# Fitting a minibinder to a glyoxalase-like domain

A histidine on a loop, with a tyrosine beside it, marked one edge of this site on a glyoxalase-like domain-containing protein. Next to it lay strands bearing several phenylalanines, and against this surface sat a helical minibinder of 69 residues.

Target: MTTEGIDAVFLTTHNWGKAAGFFQALGYELDFETDHHSGQLRSRSGPTVFVAEVPADQEPQARMVLKVPDEEAFRARPGVEVVTPFEDTHYGTREMTVRDPDGRLWSLQAPGKG

Starting binder: GRSEEQIYRIVRALVQFAEHFGVSDRELRRMIEPAIDETEETFAELAAFIAERGDDALLARLRRVFARQ

The two are predicted to dock like this:
């Protein structure tokens, strides 16, 4: 069993308005905006993008979320660096964190038990 | 005003963001509170809405973040 690909991307930015404008210029629509310089962008298809502003002294980052439809059937191949095995999140999912060869963290997200 | 559903979506997205990037509860509170009114009545209404959806983990996190019982 493997992942079903990227389901969501979480980005940090130094300027929410400029970041939102960039995605809208590429055809994304603003799905919702928070009252804290952040929001969610959505295209007609494909993963959602959530963007939030961070202080200027933090480099902008991205966290990709891979969809795992069935945690119990998922088997990472040997050699995948698991940072955190599947654990409950505070937003209704089960999530594993892995690190790629360049040190980036990826979230593997499976349905929660409720 | 926002509906409870809109507030729920905002809160859930911010909690997910915070867990991915290691945002402290103190900072997470600052991110969420503009979307809700921090009165006892407003928080109770949001908490009831979340409880109706069965999202117990989110509710527990919010009670901790806002220091509510």
């Amino acid at each position: 069993m493997t992942t079903e690909g990227i389901d969501a991307v979480f980005l940090t930015t130094h300027n929410w308005g400029k970041a939102a404008g960039f995605f809208q210029a590429l055809g994304y629509e603003l799905d919702f905006e928070t009252d804290h310089h952040s929001g969610q962008l959505r295209s007609r298809s494909g993963p959602t993008v959530f963007v939030a502003e961070v202080p200027a002294d933090q480099e902008p980052q991205a966290r990709m979320v891979l969809k795992v439809p069935d945690e119990e059937a998922f088997r990472a191949r040997p050699g995948v660096e698991v940072v955190t095995p599947f654990e409950d999140t505070h937003y209704g999912t089960r999530e594993m964190t892995v690190r790629d060869p360049d040190g980036r963290l990826w979230s593997l997200q499976a349905p929660g038990k409720g | 005003g926002r509906s409870e559903e809109q507030i729920y979506r905002i809160v859930r997205a911010l909690v997910q963001f915070a867990e991915h990037f290691g945002v402290s509860d103190r900072e997470l509170r600052r991110m969420i509170e503009p979307a809700i009114d921090e009165t006892e009545e407003t928080f109770a209404e949001l908490a009831a809405f979340i409880a109706e959806r069965g999202d117990d983990a989110l509710l527990a996190r919010l009670r901790r973040v806002f220091a509510r019982q």

All structures and binding effects described here were computed, not measured.

The binder's first helix lay across the target's Phe10, Phe32 and Phe50 and reached its His90 and Tyr91. The second helix met the target's Asp35 and His36, and the fourth touched its His90. Each design was made from the working design, the best so far, and compared with it. Edits were dropped unless they improved on it.

## 1. F17L and E19D

With F17L and E19D, predicted binding was much weaker. The binder's Leu17 reached the same target residues as Phe17 (Phe10, Thr12, Phe50 and Ala52), but perhaps filled the space less well. Its Asp19 kept a hydrogen bond to the side chain of the target's His90 and lost the one to its backbone.

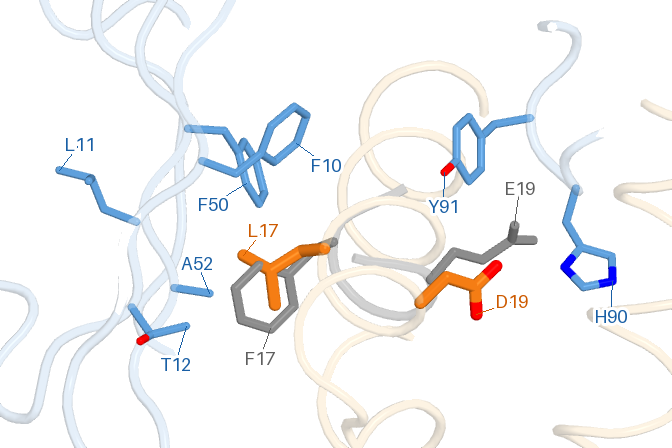
F17L and E19D near the target's Phe10, Phe50 and His90, with old side chains gray, new ones orange and target residues blue. Here and below, any dashes link polar atoms that lie close in one sampled model; some don't hold up in repeat predictions, and the text doesn't count them.

## 2. I10K and M31P

I10K and M31P were predicted to diminish binding sharply. The binder's Ile10 had rested on the target's Phe32 and Thr34, and its Met31 on the target's His36. The new design could not be placed reliably. A charge on a hydrophobic contact or a proline within a helix could each have been responsible.

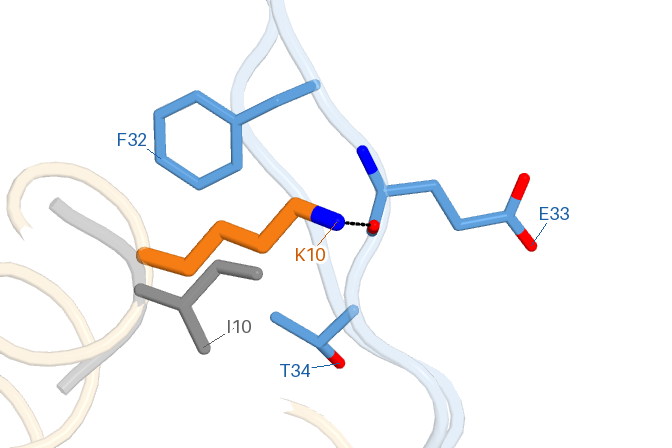
I10K beside the target's Phe32, Glu33 and Thr34.

## 3. E19L and D56L

Predicted binding was weaker after E19L and D56L. The binder's Leu19 lay against the target's Thr89 and Tyr91, but gave up the glutamate's hydrogen bonds to His90. Binder position 56 made no lasting contact in either form, so those lost bonds were the likelier cause.

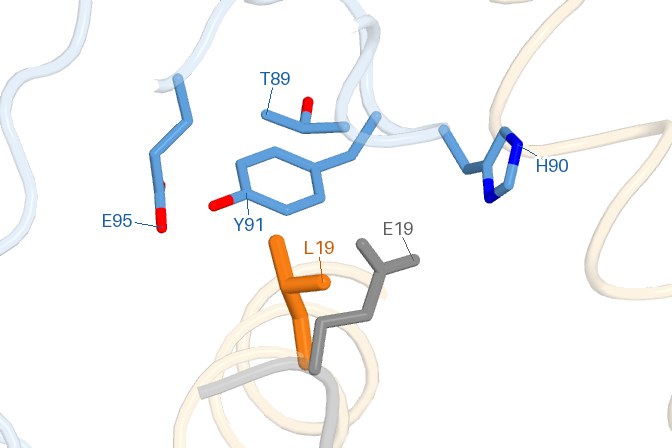
E19L with the target's Thr89, His90 and Tyr91.

## 4. L14I and H20R

The pair L14I and H20R gave weaker predicted binding. The binder's Ile14 kept the target's Thr34 but lost Phe50. Its Arg20 formed a salt bridge with the target's Glu95, yet left Phe10, where the histidine ring had sat, and brought a positive charge near Arg63. Lost packing and repulsion may have outweighed the bridge.

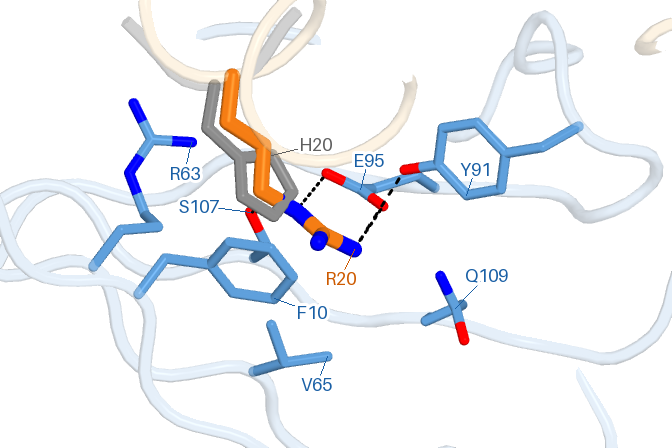
H20R among the target's Phe10, Arg63 and Glu95.

## 5. E19D and D55Q

E19D and D55Q were predicted to boost binding, and both entered the working design. The binder's shorter Asp19 still hydrogen-bonded to the target's His90 side chain, though no longer to its backbone, and the binder's His20 gained a bond to the target's Ser107. Binder residue 55 only grazed the target's Tyr91 and Gly92, before and after.

These contacts did not clearly explain the gain. Since Asp19 was tolerated here, however, F17L became the likelier culprit in design 1.

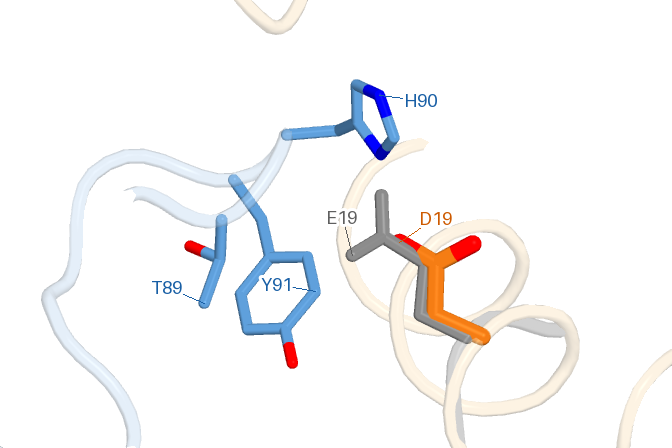
E19D next to the target's Thr89, His90 and Tyr91.

## 6. Q16F and R30T

Q16F with R30T left predicted binding far weaker. The binder's Phe16 gave up the glutamine's hydrogen bond to the target's Gln109 and spread onto Arg63, Val65 and Ser107. Meanwhile the binder's Phe17 and His20 both lost the target's Phe10, suggesting that the new ring crowded its neighbours. Binder Thr30 lost only the arginine's faint contact with the target's His36.

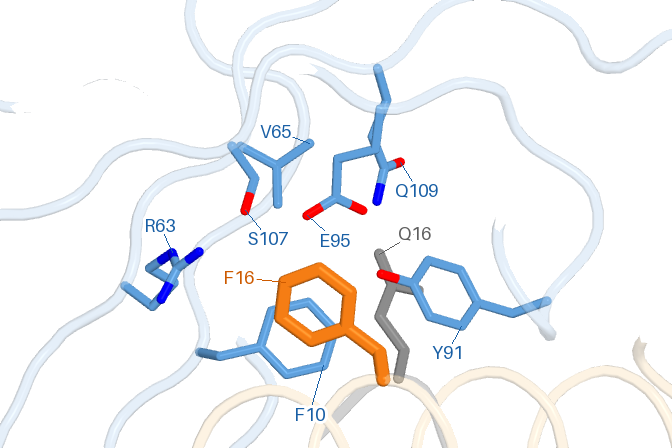
Q16F with the target's Phe10, Arg63, Val65 and Gln109.

## 7. M31Q and A57S

M31Q and A57S were predicted to diminish binding. The binder's Gln31 met the target's His36 as methionine had, while its Ser57 exchanged alanine's contact with the target's His90 for a hydrogen bond to the Thr89 backbone. Both edits made a nonpolar contact polar, and the new bond may not have repaid the cost of shedding water.

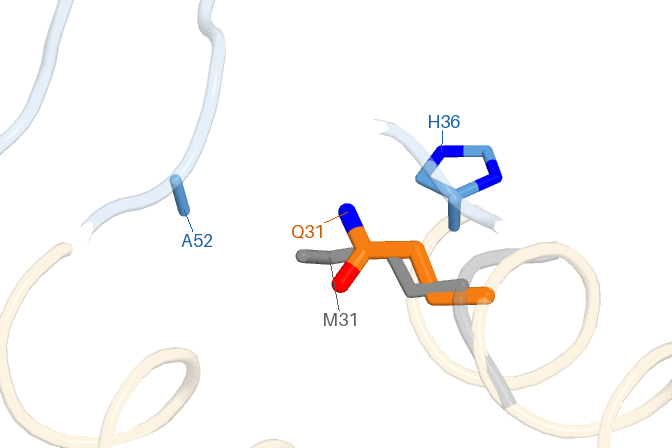
M31Q near the target's His36 and Ala52.

## 8. A13L and L14I

Predicted binding became much weaker with A13L and L14I. The binder's Leu13 kept the target's Phe50 and reached Phe10 and Gln40, but left Phe32. Its Ile14 moved from the target's Thr34 to Phe32, also keeping Phe50. The binder's Arg2 and Arg9 lost their salt bridges to the target's Asp35 and Asp31, as though extra bulk had shifted the helix.

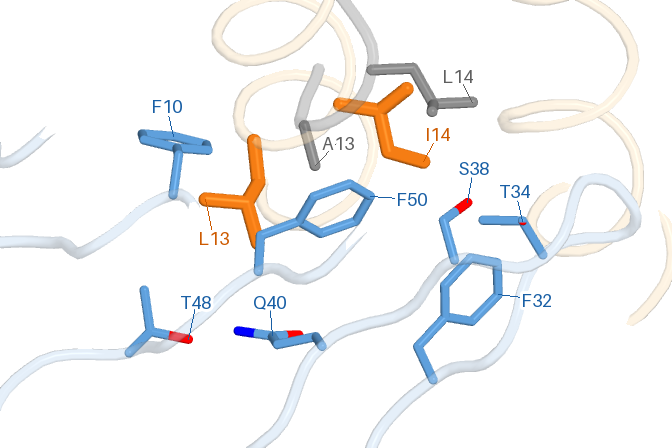
A13L and L14I over the target's Phe32, Thr34, Gln40 and Phe50.

## 9. R2Y and P34S

R2Y and P34S together weakened predicted binding. The binder's Arg2 had bonded to the backbone of the target's Glu33 and paired with Asp35, whereas tyrosine merely brushed Asp31 and Phe32. Binder Ser34, where proline had leaned on the target's Asp35, added a hydrogen bond to that residue's backbone. This apparently did not compensate, and packing along the first helix also changed.

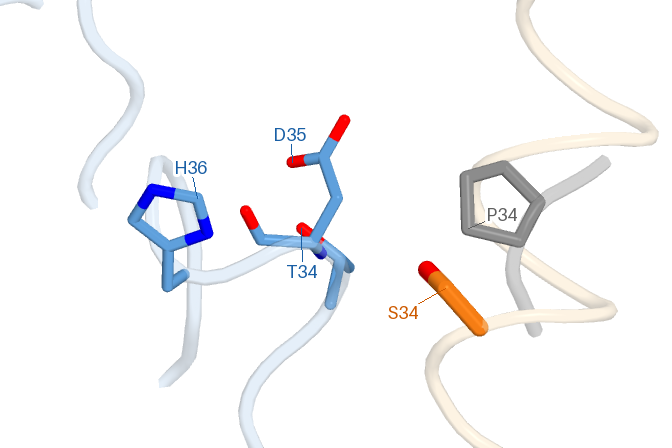
P34S beside the target's Thr34, Asp35 and His36.

## 10. I10Q and Q16N

For I10Q and Q16N, predicted binding was far weaker. The binder's Gln10 hydrogen-bonded to the target's Asp35 but abandoned Phe32, and its Arg2 lost the bond to the target's Glu33. The shorter binder Asn16 bonded to the target's Tyr91 instead of Gln109. As in design 2, replacing Ile10 may have cost useful hydrophobic packing.

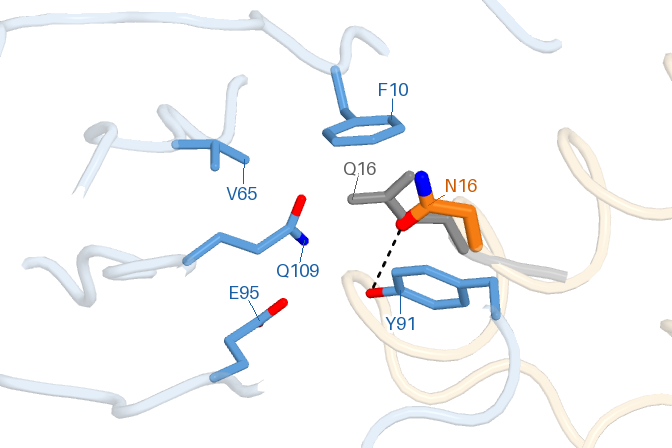
Q16N with the target's Phe10, Tyr91 and Gln109.

## 11. V15R and L58D

V15R and L58D were predicted to diminish binding greatly. The binder's Val15 had only skimmed the target's His90 and Tyr91, while its Leu58 had shared a backbone hydrogen bond with His90. No dependable bound arrangement emerged. Charges at these hydrophobic positions might have disturbed the packing of the binder's own helices.

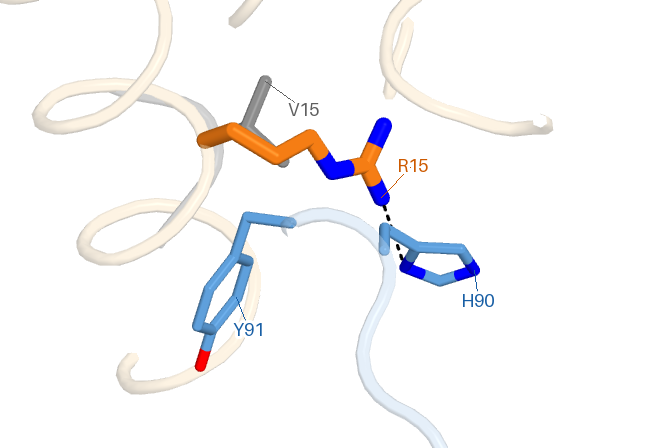
V15R near the target's His90 and Tyr91.

## 12. F21S and A57R

After F21S and A57R, predicted binding was weaker. The binder's Phe21 had covered the target's Phe10, Thr12, Gln61 and Arg63, and serine held none of them. Binder Arg57 stayed on the target's His90 and added a salt bridge to Asp88, which probably could not make up for the missing ring.

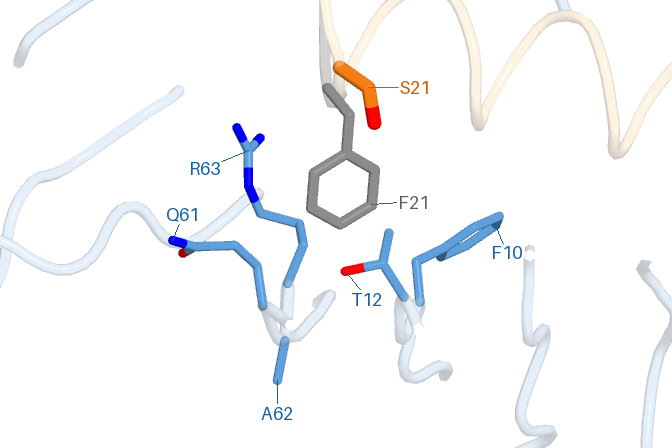
F21S with the target's Phe10, Thr12, Gln61 and Arg63.

## 13. A13M and L14T

The combination of A13M and L14T diminished predicted binding. The binder's Met13 added the target's Phe10 and Gln40 to alanine's partners, but its smaller, polar Thr14 lost the target's Thr34, as did its Ile10. A longer side chain at position 13 again seemed to unsettle nearby packing, although Thr14 could have done so too.

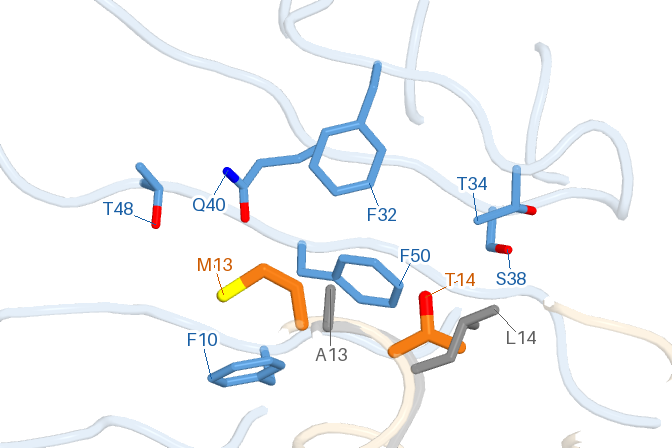
A13M and L14T against the target's Phe10, Thr34, Gln40 and Phe50.

## 14. L14R and L58F

L14R and L58F made predicted binding much weaker. The model could not settle on a placement, so the new contacts were unknown. Arginine would have put a charge where the binder's Leu14 met the target's Thr34 and Phe50. Phenylalanine added bulk at binder position 58, whose backbone had bonded to the target's His90.

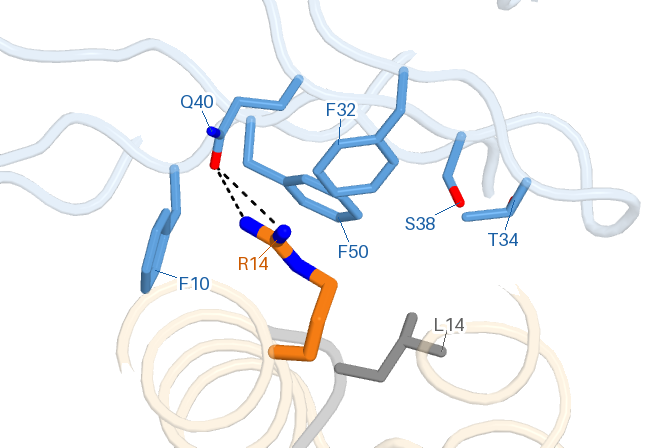
L14R near the target's Phe32, Thr34 and Phe50.

## 15. R2I and R61Q

Binding was predicted to be weaker with R2I and R61Q. The binder's Ile2 found no stable partner, forfeiting arginine's bonds to the target's Glu33 and Asp35. Its Gln61 still touched the target's His90, without the hydrogen bond that Arg61 made in the working design. The loss at position 2 echoed design 9.

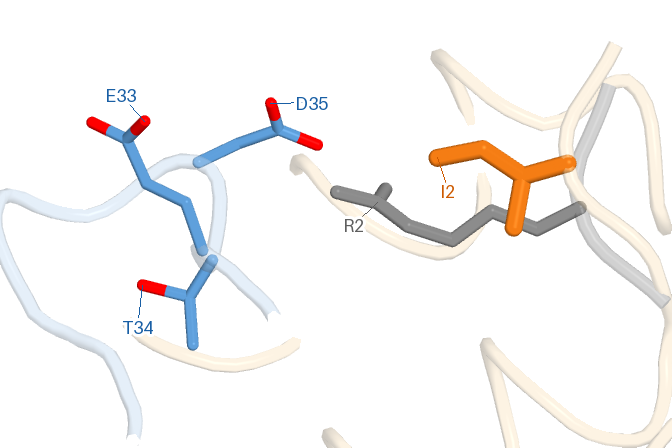
R2I beside the target's Glu33, Thr34 and Asp35.

## 16. A13F and R61L

A13F and R61L were predicted to diminish binding. The binder's Phe13 extended beyond alanine's footprint to the target's Thr34, Ser38, Gly39 and Gln40, but its Leu14 lost both Thr34 and Phe50. The ring seemed to gain contacts at its neighbour's expense. Binder Leu61 lay on the target's His90 without hydrogen-bonding to it.

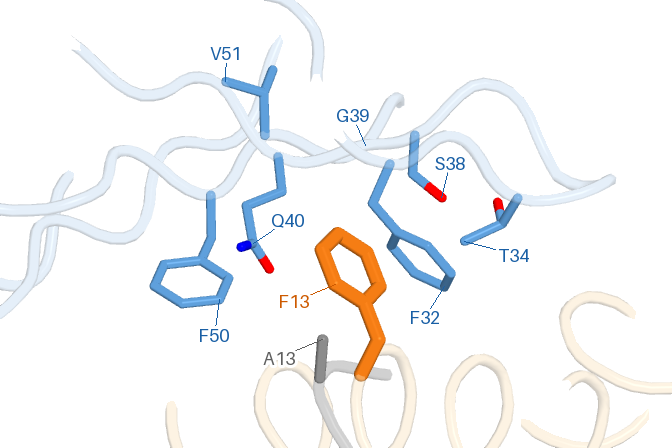
A13F among the target's Phe32, Thr34, Ser38, Gln40 and Phe50.

## 17. H20F and R61K

With H20F and R61K, predicted binding was stronger, and the working design took both edits. The binder's Phe20 gave up histidine's hydrogen bonds to the target's Tyr91, Glu95 and Ser107. It kept Phe10 and the backbone bond to Arg63, and now rested on Val65 and Ser107 as well. An uncharged ring plausibly suited this partly hydrophobic patch, though neither edit was tried alone.

The binder's Lys61 touched the target's His90 without a hydrogen bond, and its Gln16 lost the bond to the target's Gln109, so both bonds appeared dispensable.

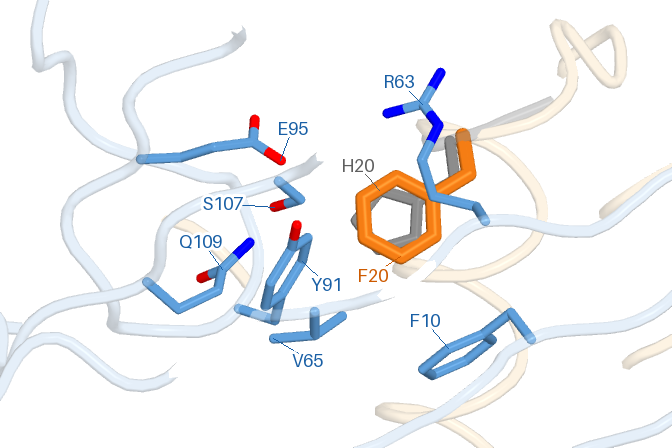
H20F with the target's Phe10, Arg63, Val65 and Ser107.

## 18. R2F and D56P

R2F and D56P gave weaker predicted binding. The binder's Phe2 leaned on the target's Asp35 but could form neither the salt bridge nor the bond to the Glu33 backbone. Binder Pro56, like the aspartate before it, made no persistent contact, although it may have strained the fourth helix.

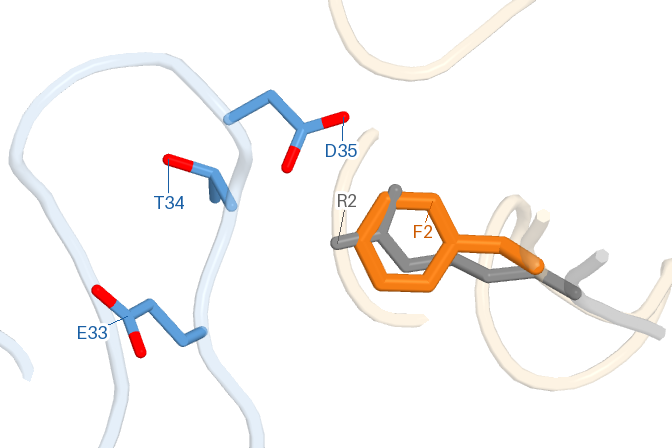
R2F near the target's Glu33, Thr34 and Asp35.

## The final binder and what the target wants

Design 17 was the best overall, carrying E19D, D55Q, H20F and R61K. Its predicted binding was much stronger than that of the starting binder, and its interface was modelled with confidence.

Final binder: GRSEEQIYRIVRALVQFADFFGVSDRELRRMIEPAIDETEETFAELAAFIAERGQDALLAKLRRVFARQ

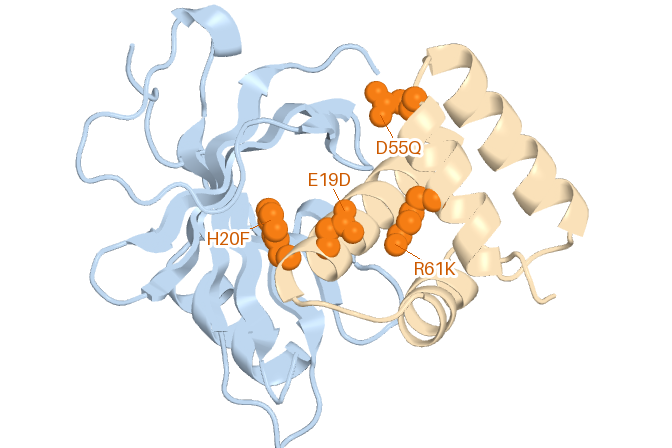
The whole final complex, with the target pale blue, the binder pale orange and side chains that differ from the start as orange spheres.

Because edits came in pairs, preferences at single positions remained inferences. The predictions favored a hydrophobic face on the binder's first helix, with aromatic rings at positions 17, 20 and 21 around the target's Phe10, and a polar Gln16 beside them. Over the target's Phe32, Thr34 and Phe50, they favored Ile10 and Leu14 with a small Ala13.

At the edges, they favored the binder's Arg2 against the target's Glu33 and Asp35. Its Arg9 and Arg12, never edited, held the target's Asp31 and Tyr91. At the target's His90, the best design offered a hydrogen bond from Asp19, a backbone bond from Leu58, and contacts from Ala57 and Lys61.

The changes to avoid, by these predictions, were charged or polar side chains at binder positions 10 and 14, extra bulk at 13 or 16, smaller side chains at 17 or 21, and the loss of Arg2. A new hydrogen bond or salt bridge was seldom enough when existing hydrophobic packing was lost with it.